The target, a bacterial helix-turn-helix domain protein: MIQLDIVFGAPVRYIQSMAEEIKRLFTVNEACTYLSISRMSLYRMMERKEIAPVKIGNRTLFDKRDLDEFIEKAKK

The starting antibody Fv: VH: QVQLVESGAEVKKPGSSVKVSCKASGGTFSSYYISWVRQAPGRGLEWMGRFDAQDDETNYAQNFPGRVTITADKSTSTVYMELRSLTSDDTAVYYCARDERPGVIDVWGQGTMVTVSS VL: AIRMTQSPSTLSASVGDRVTITCRASQTINRDLAWYQQKPGKAPKLLIYDASKLQSGVPSRFSGSGSGTEFTLTISSLQPDDFATYYCQQEDSSGLFTFGQGTRLEIK

A model of the two together, with the target as the first chain:
């Protein structure tokens, strides 16, 4: 009998890690929907350095972790 | 530097469709947001929708349900607006317009007069 | 959809006057408000964005103020070039634009 308890714990954690990375980058429109704010407000936040964009080519994207951190700060 | 040039004026009959083009020059088209805004004679500005060339997305005004289609050809830097089921209430100048800073329109085309009459 | 209501609809004024135009939103739009000027036969021209920021090349006699639901455009000393129609505009969180109905500024 192969001992699988520890190995399955690791695979379960690996699967959860993969799921958390399925969608990391949000478009401007997706970020606005997620935060319930306008594009104007989102760009104002970037100018004030309250959130940093991820630039890939001409695309302006947002890391979900950074959006979530902004939300956590706004709860105060 | 950024210029938007629209197609020529059109005369249409009720019940038909019109397709207006907007060719962009200058800048980088793949980073543009192009809106369509119309203005009936003596009337105010009415937003119709927007194309997002960065993400290939569209948004439409709620007051044209099912009548407006906005498309683009990135190889020619051209955005199109098609308005279907025309009535005389659709007689207007149709502007294409770019927002460089999102939500703020800073460049306008010259306008395309569309006249709908029997 | 957010409604934008301008007042007055028409305003008569003389060169040198101080002029104020009001725009009211049906719900809060924070500072997500722009002002445009349009002369007959021409496309609109951007004046003010973010409620109070002056667009490059716009004379300093133009100013904007307000937040939330009430906004004003002020021309501190009216010039002949300022007789035009003025529009406010906002974008909501769904990406929808709405213009006010316009304010026509006429020579008295």
């Amino acid at each position: 009998m192969i001992q699988l308890d520890i190995v399955f714990g690791a695979p379960v954690r690996y699967i959860q890690s993969m799921a958390e990375e399925i969608k990391r980058l949000f478009t401007v429109n997706e970020a606005c929907t997620y935060l319930s704010i306008s594009r104007m407000s989102l760009y104002r936040m970037m100018e004030r350095k309250e959130i940093a964009p991820v630039k890939i080519g001409n695309r302006t994207l947002f890391d979900k972790r950074d959006l979530d951190e902004f939300i956590e700060k706004a709860k105060k | 530097q950024v210029q938007l040039v629209e197609s020529g004026a059109e005369v249409k009959k009720p019940g038909s469709s019109v397709k207006v083009s907007c060719k962009a020059s200058g800048g980088t088209f793949s980073s543009y947001y192009i809106s369509w805004v119309r203005q009936a004679p003596g009337r105010g500005l009415e937003w119709m929708g927007r194309f997002d060339a960065q993400d290939d997305e569209t948004n439409y005004a709620q007051n044209f349900p099912g009548r407006v289609t906005i498309t683009a050809d990135k190889s020619t830097s051209t955005v199109y607006m098609e308005l279907r089921s025309l009535t005389s209430d659709d007689t207007a100048v149709y502007y294409c317009a770019r927002d460089e800073r999102p939500g703020v329109i800073d460049v306008w085309g010259q306008g395309t007069m569309v006249t709908v009459s029997s | 959809a957010i409604r934008m209501t301008q007042s007055p609809s028409t305003l008569s004024a003389s060169v040198g006057d101080r002029v104020t135009i009001t725009c009211r939103a049906s719900q809060t739009i924070n500072r997500d408000l722009a002002w445009y000027q349009q002369k007959p036969g021409k496309a609109p021209k951007l004046l003010i964005y973010d409620a109070s920021k002056l667009q490059s090349g716009v004379p300093s006699r133009f100013s904007g103020s307000g937040s939330g639901t009430e906004f004003t455009l002020t021309i501190s000393s009216l010039q002949p070039d300022d007789f035009a129609t003025y529009y406010c505009q906002q974008e909501d969180s769904s990406g929808l634009f709405t213009f006010g109905q316009g304010t026509r500024l006429e020579i008295k």

The site spans a helical surface rich in arginine, including Arg39, Met40, Tyr43 and Arg44, the loop from Ser36 to Ser38, and a neighbouring patch around Thr27, Asn29 and Arg59. Numbering runs sequentially along each chain. Antibody residues carry VH or VL, and unmarked residues belong to the target. Every structure and binding change here is computed, not measured.

What happens if we change VH aspartate 52 to glutamine and VL serine 93 to tyrosine? The mutant is predicted to improve binding and becomes the incumbent, our best design so far. VH 52 has no lasting contact either way. VL Tyr93 lies against Ser36 and Ile37 as serine did, perhaps covering them more fully, though we cannot divide the credit.

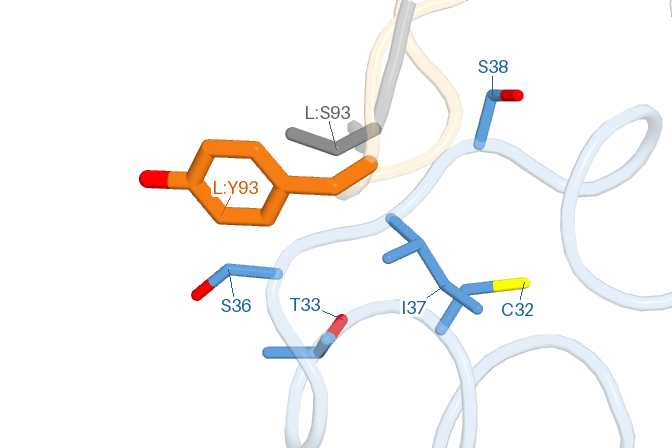
VL serine 93 (gray) to tyrosine (orange), with the target's Ser36, Ile37 and neighbours in blue. Each close-up shows one of several predicted models, with close polar atoms joined by dashes; the text goes by what most predictions agree on, which may be fewer bonds.

How about VH glutamate 57 to serine with VH proline 102 to isoleucine? This is a poorer predicted binder. The shorter serine loses the hydrogen bond to Thr27, and isoleucine keeps Tyr43 but leaves Arg39. The salt bridge from VH Asp55 to Arg59 also disappears. We keep the incumbent.

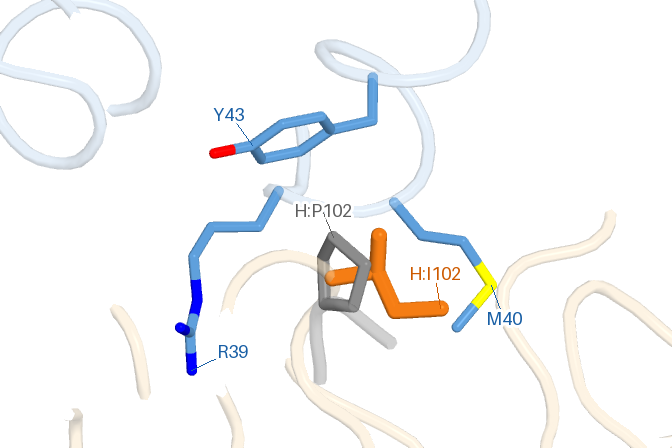
VH proline 102 to isoleucine, beside Arg39, Met40 and Tyr43.

Suppose we take VH tyrosine 33 to phenylalanine and VL glutamate 91 to leucine? The pair is predicted to impair binding severely, and no reliable complex emerges. Both original residues lie against Arg39. Leucine cannot replace the glutamate's salt bridge, a likely cost, although the missing tyrosine hydroxyl may matter too.

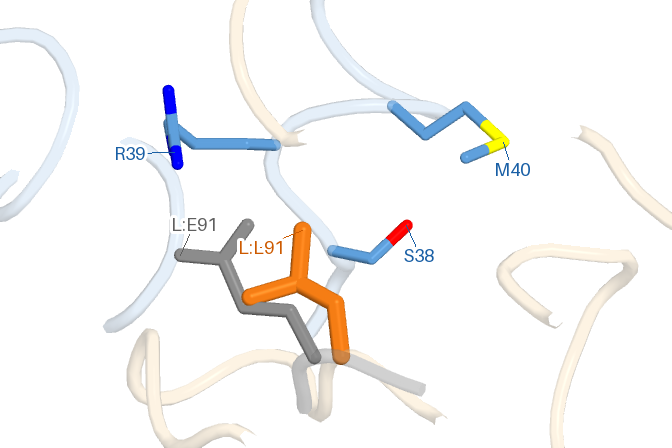
VL glutamate 91 to leucine, laid onto the incumbent's pose near Arg39.

What of VH arginine 50 to isoleucine and VL tyrosine 93 to glycine? We get a far poorer predicted binder, with no trustworthy placement. Isoleucine removes a positive charge near Arg39, which ought to be welcome, but glycine removes the whole side chain covering Ser36 and Ile37. Lost packing or a looser loop could be responsible, as could a badly fitting isoleucine.

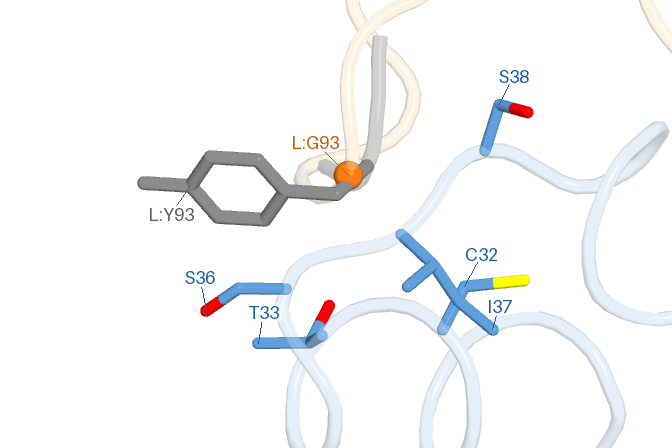
VL tyrosine 93 to glycine, near Ser36 and Ile37.

Now, what do VH aspartate 55 to glutamate and VL tyrosine 93 to phenylalanine do? Predicted binding is essentially unchanged, so the incumbent stays. The longer acid still touches Thr27 and pairs with Arg59, and the ring still covers Ser36 and Ile37. The hydroxyl at VL 93 appears dispensable.

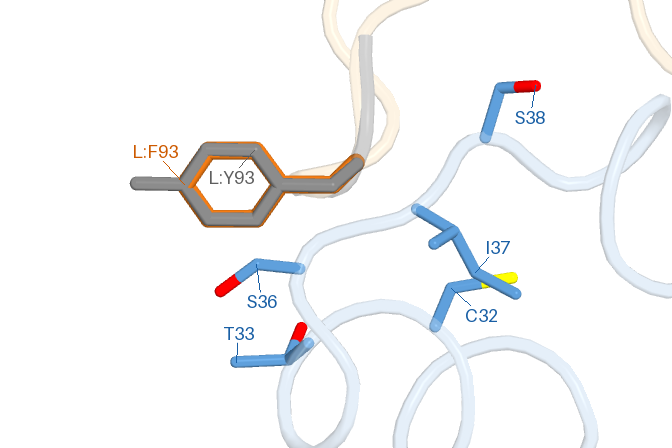
VL tyrosine 93 to phenylalanine, beside Ser36 and Ile37.

Where do VH asparagine 59 to glycine and VL aspartate 32 to serine take us? They are predicted to impair binding greatly, leaving the pose uncertain. VH Asn59 only grazes Asn29. VL Asp32, however, hydrogen bonds to Ser38 and Ser41, touches Met40 and pairs with Arg44, so its loss is the stronger suspect.

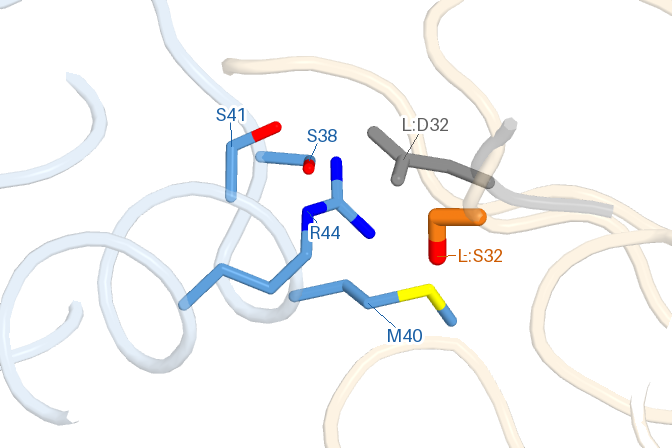
VL aspartate 32 to serine, laid onto the incumbent's pose by Ser38, Ser41 and Arg44.

And VL aspartate 32 to alanine with VL aspartate 92 to leucine? This too is a much poorer predicted binder without a dependable pose. VL Asp92 merely brushes Ser38, while alanine at VL 32 can supply neither the side-chain hydrogen bonds nor the salt bridge. Two mutants now implicate VL Asp32, though neither isolates it.

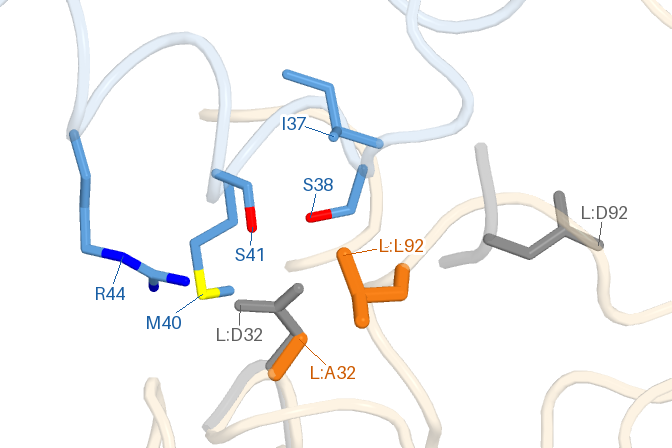
VL aspartate 32 to alanine and aspartate 92 to leucine, laid onto the incumbent's pose near Ser38 and Arg44.

What follows from VH glutamine 54 to glutamate and VH glycine 103 to proline? The mutant is a better predicted binder and becomes the incumbent. Glutamate keeps contact with Arg59 and the hydrogen bond to the Thr60 backbone, but loses Asn58. Where glycine scarcely reached Arg39, proline nestles against Arg39, Met40 and Tyr43, displacing contacts made by VH Pro102. Its ring may both fill space and stiffen the loop.

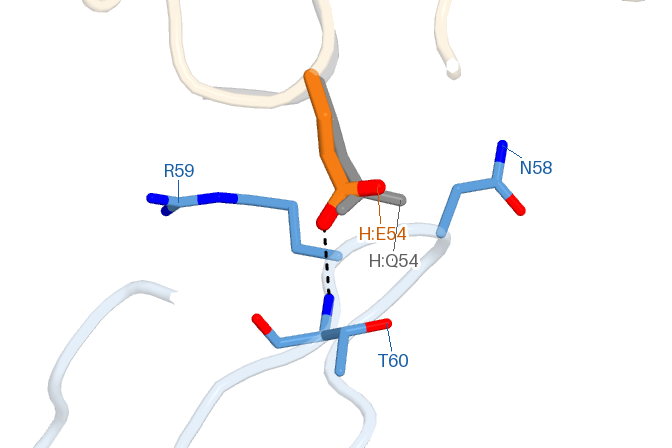
VH glutamine 54 to glutamate, beside Asn58, Arg59 and Thr60.

How do VH aspartate 99 to asparagine and VL tyrosine 93 to tryptophan fare? Together they are predicted to impair binding sharply. Tryptophan keeps Ser36 and Ile37 and adds Thr33, while asparagine trades the salt bridge with Arg39 for a neutral hydrogen bond. The lost charge plausibly outweighs the extra contact, though the larger ring may bring its own cost.

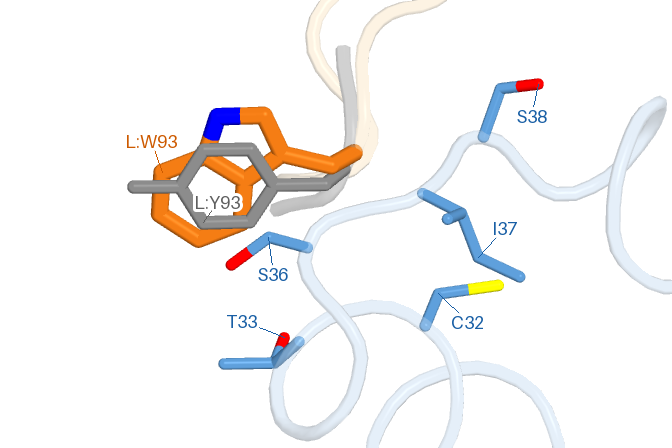
VL tyrosine 93 to tryptophan, near Thr33, Ser36 and Ile37.

What if we change VL aspartate 50 to threonine and VL tyrosine 93 to glutamine? The result is a far poorer predicted binder. The aspartate rested against Met40 and formed a salt bridge with Arg44, whereas threonine hardly reaches either. Glutamine still meets Ser36 and Ile37, so the visible loss is at VL 50, although the ring is gone too.

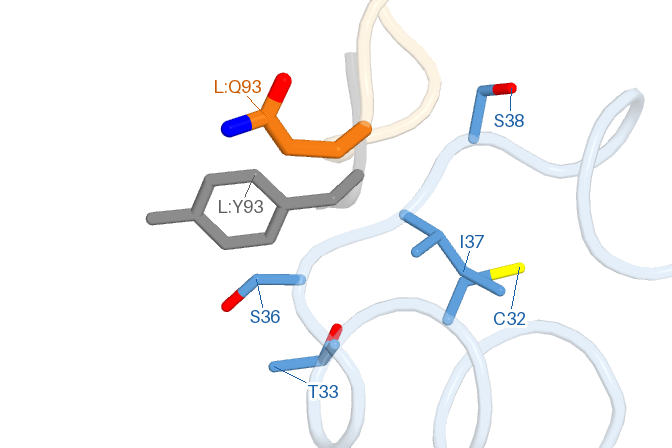
VL tyrosine 93 to glutamine, beside Ser36 and Ile37.

What comes of VH aspartate 55 to proline and VH proline 103 to arginine? These swaps are predicted to impair binding heavily, and the complex cannot be placed with confidence. Proline cannot pair with Arg59, and arginine puts a long, positive side chain where a compact ring sat against Arg39. Either could be enough.

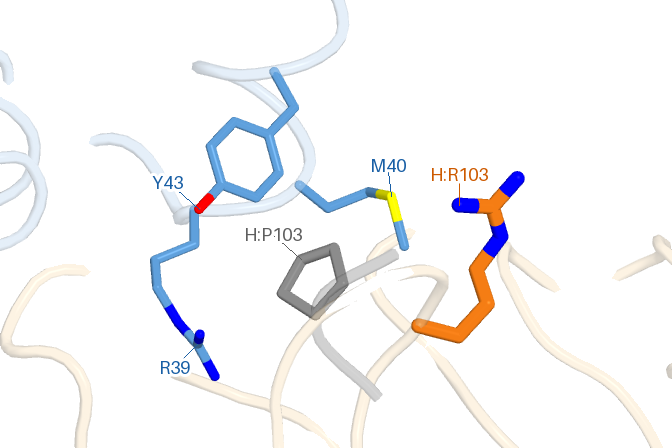
VH proline 103 to arginine, laid onto the incumbent's pose by Arg39, Met40 and Tyr43.

How about VH proline 103 to isoleucine with VL aspartate 92 to tyrosine? Again we have a much poorer predicted binder of uncertain pose. Isoleucine is nonpolar but lacks proline's shape and backbone constraint, which may matter against Arg39, Met40 and Tyr43. Tyrosine meanwhile replaces an acid with bulk near Ser38.

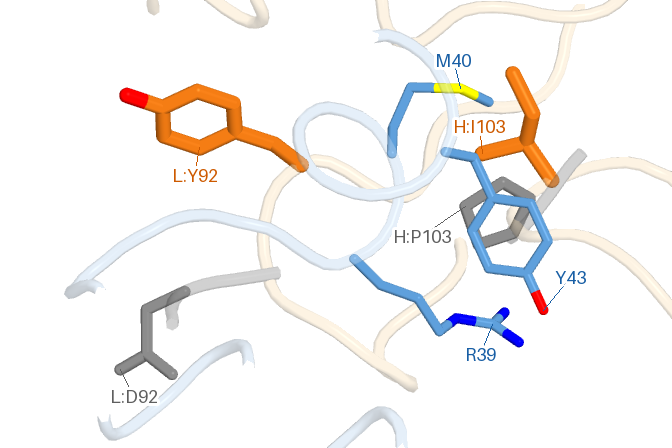
VH proline 103 to isoleucine and VL aspartate 92 to tyrosine, with Arg39, Met40 and Tyr43.

And VL tyrosine 49 to asparagine, in the framework, with VL aspartate 92 to proline? The pair is predicted to impair binding drastically, with no credible pose. The original residues only skim Met40 and Ser38, respectively, so contacts do not explain this. Disturbed loop shapes are one possibility.

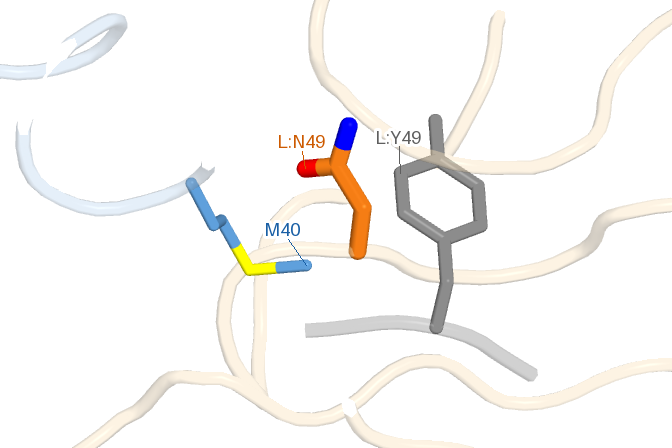
VL tyrosine 49 to asparagine, near Met40.

What do we expect from VH arginine 50 to threonine and VH glutamate 54 to glutamine? This mutant is predicted to improve binding and takes over as the incumbent. Threonine makes no lasting contact but removes the positive charge beside Arg39. Glutamine keeps the backbone hydrogen bond and lies against both Arg59 and Thr60, and VH Tyr33 gains a hydrogen bond to Asn29. Relieved repulsion is plausible, but the earlier isoleucine mutant shows that removing this charge guarantees nothing.

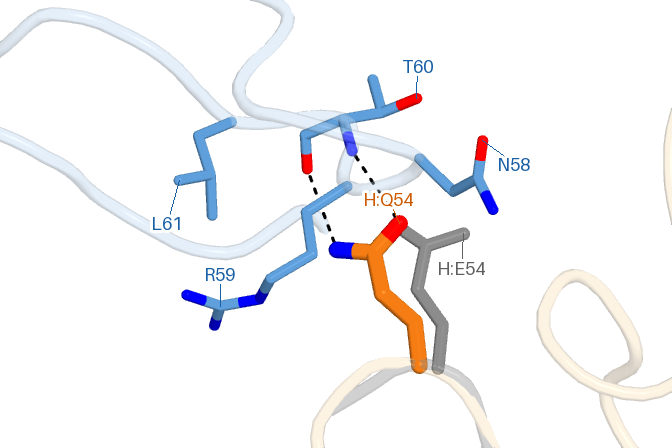
VH glutamate 54 to glutamine, beside Arg59 and Thr60.

What about VH glutamine 54 to asparagine and VL aspartate 92 to serine? It is a poorer predicted binder, so the incumbent stands. The shorter amide still bonds to the Thr60 backbone but no longer nestles against Arg59 and Thr60, and serine gives up a faint touch on Ser38. VH Tyr33 also loses Asn29, and VH Asp55 its salt bridge.

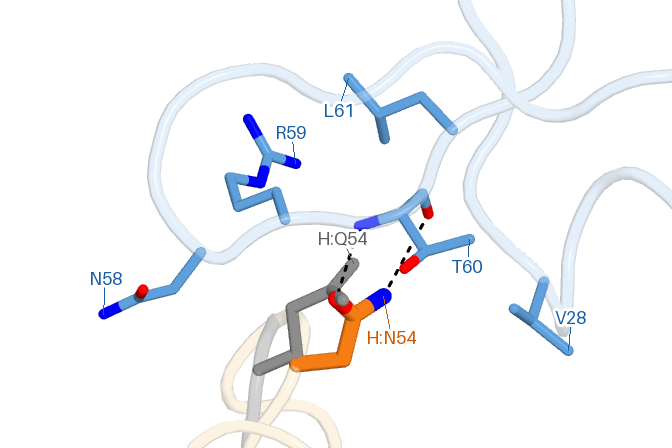
VH glutamine 54 to asparagine, near Arg59 and Thr60.

The best design overall carries VH Thr50, Gln52 and Pro103 and VL Tyr93, with VH 54 back at its original glutamine. It has a confidently modelled interface and is a far better predicted binder than the start.

Its sequence: VH: QVQLVESGAEVKKPGSSVKVSCKASGGTFSSYYISWVRQAPGRGLEWMGTFQAQDDETNYAQNFPGRVTITADKSTSTVYMELRSLTSDDTAVYYCARDERPPVIDVWGQGTMVTVSS VL: AIRMTQSPSTLSASVGDRVTITCRASQTINRDLAWYQQKPGKAPKLLIYDASKLQSGVPSRFSGSGSGTEFTLTISSLQPDDFATYYCQQEDYSGLFTFGQGTRLEIK

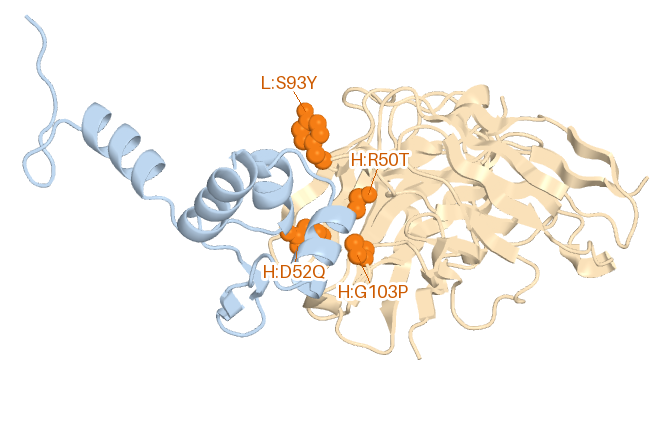
The final complex, target pale blue and binder pale orange, with side chains that differ from the start as orange spheres.

So what does this target want? The predictions favor acids facing its arginines: VH Asp99 and VL Glu91 for Arg39, VL Asp32 and Asp50 for Arg44, and aspartate or glutamate at VH 55 for Arg59. They favor prolines at VH 102 and 103 against Met40 and Tyr43, and tyrosine or phenylalanine at VL 93 over Ser36 and Ile37. Around the polar patch, they favor VH Tyr33 and Glu57 for hydrogen bonds, and a side chain of glutamine's length at VH 54.

They argue against neutralizing those acids, placing positive charge beside Arg39, or casually replacing VL Asp92 and Tyr49, however peripheral they look. Since every mutant carries two swaps, these preferences for individual positions remain inferences.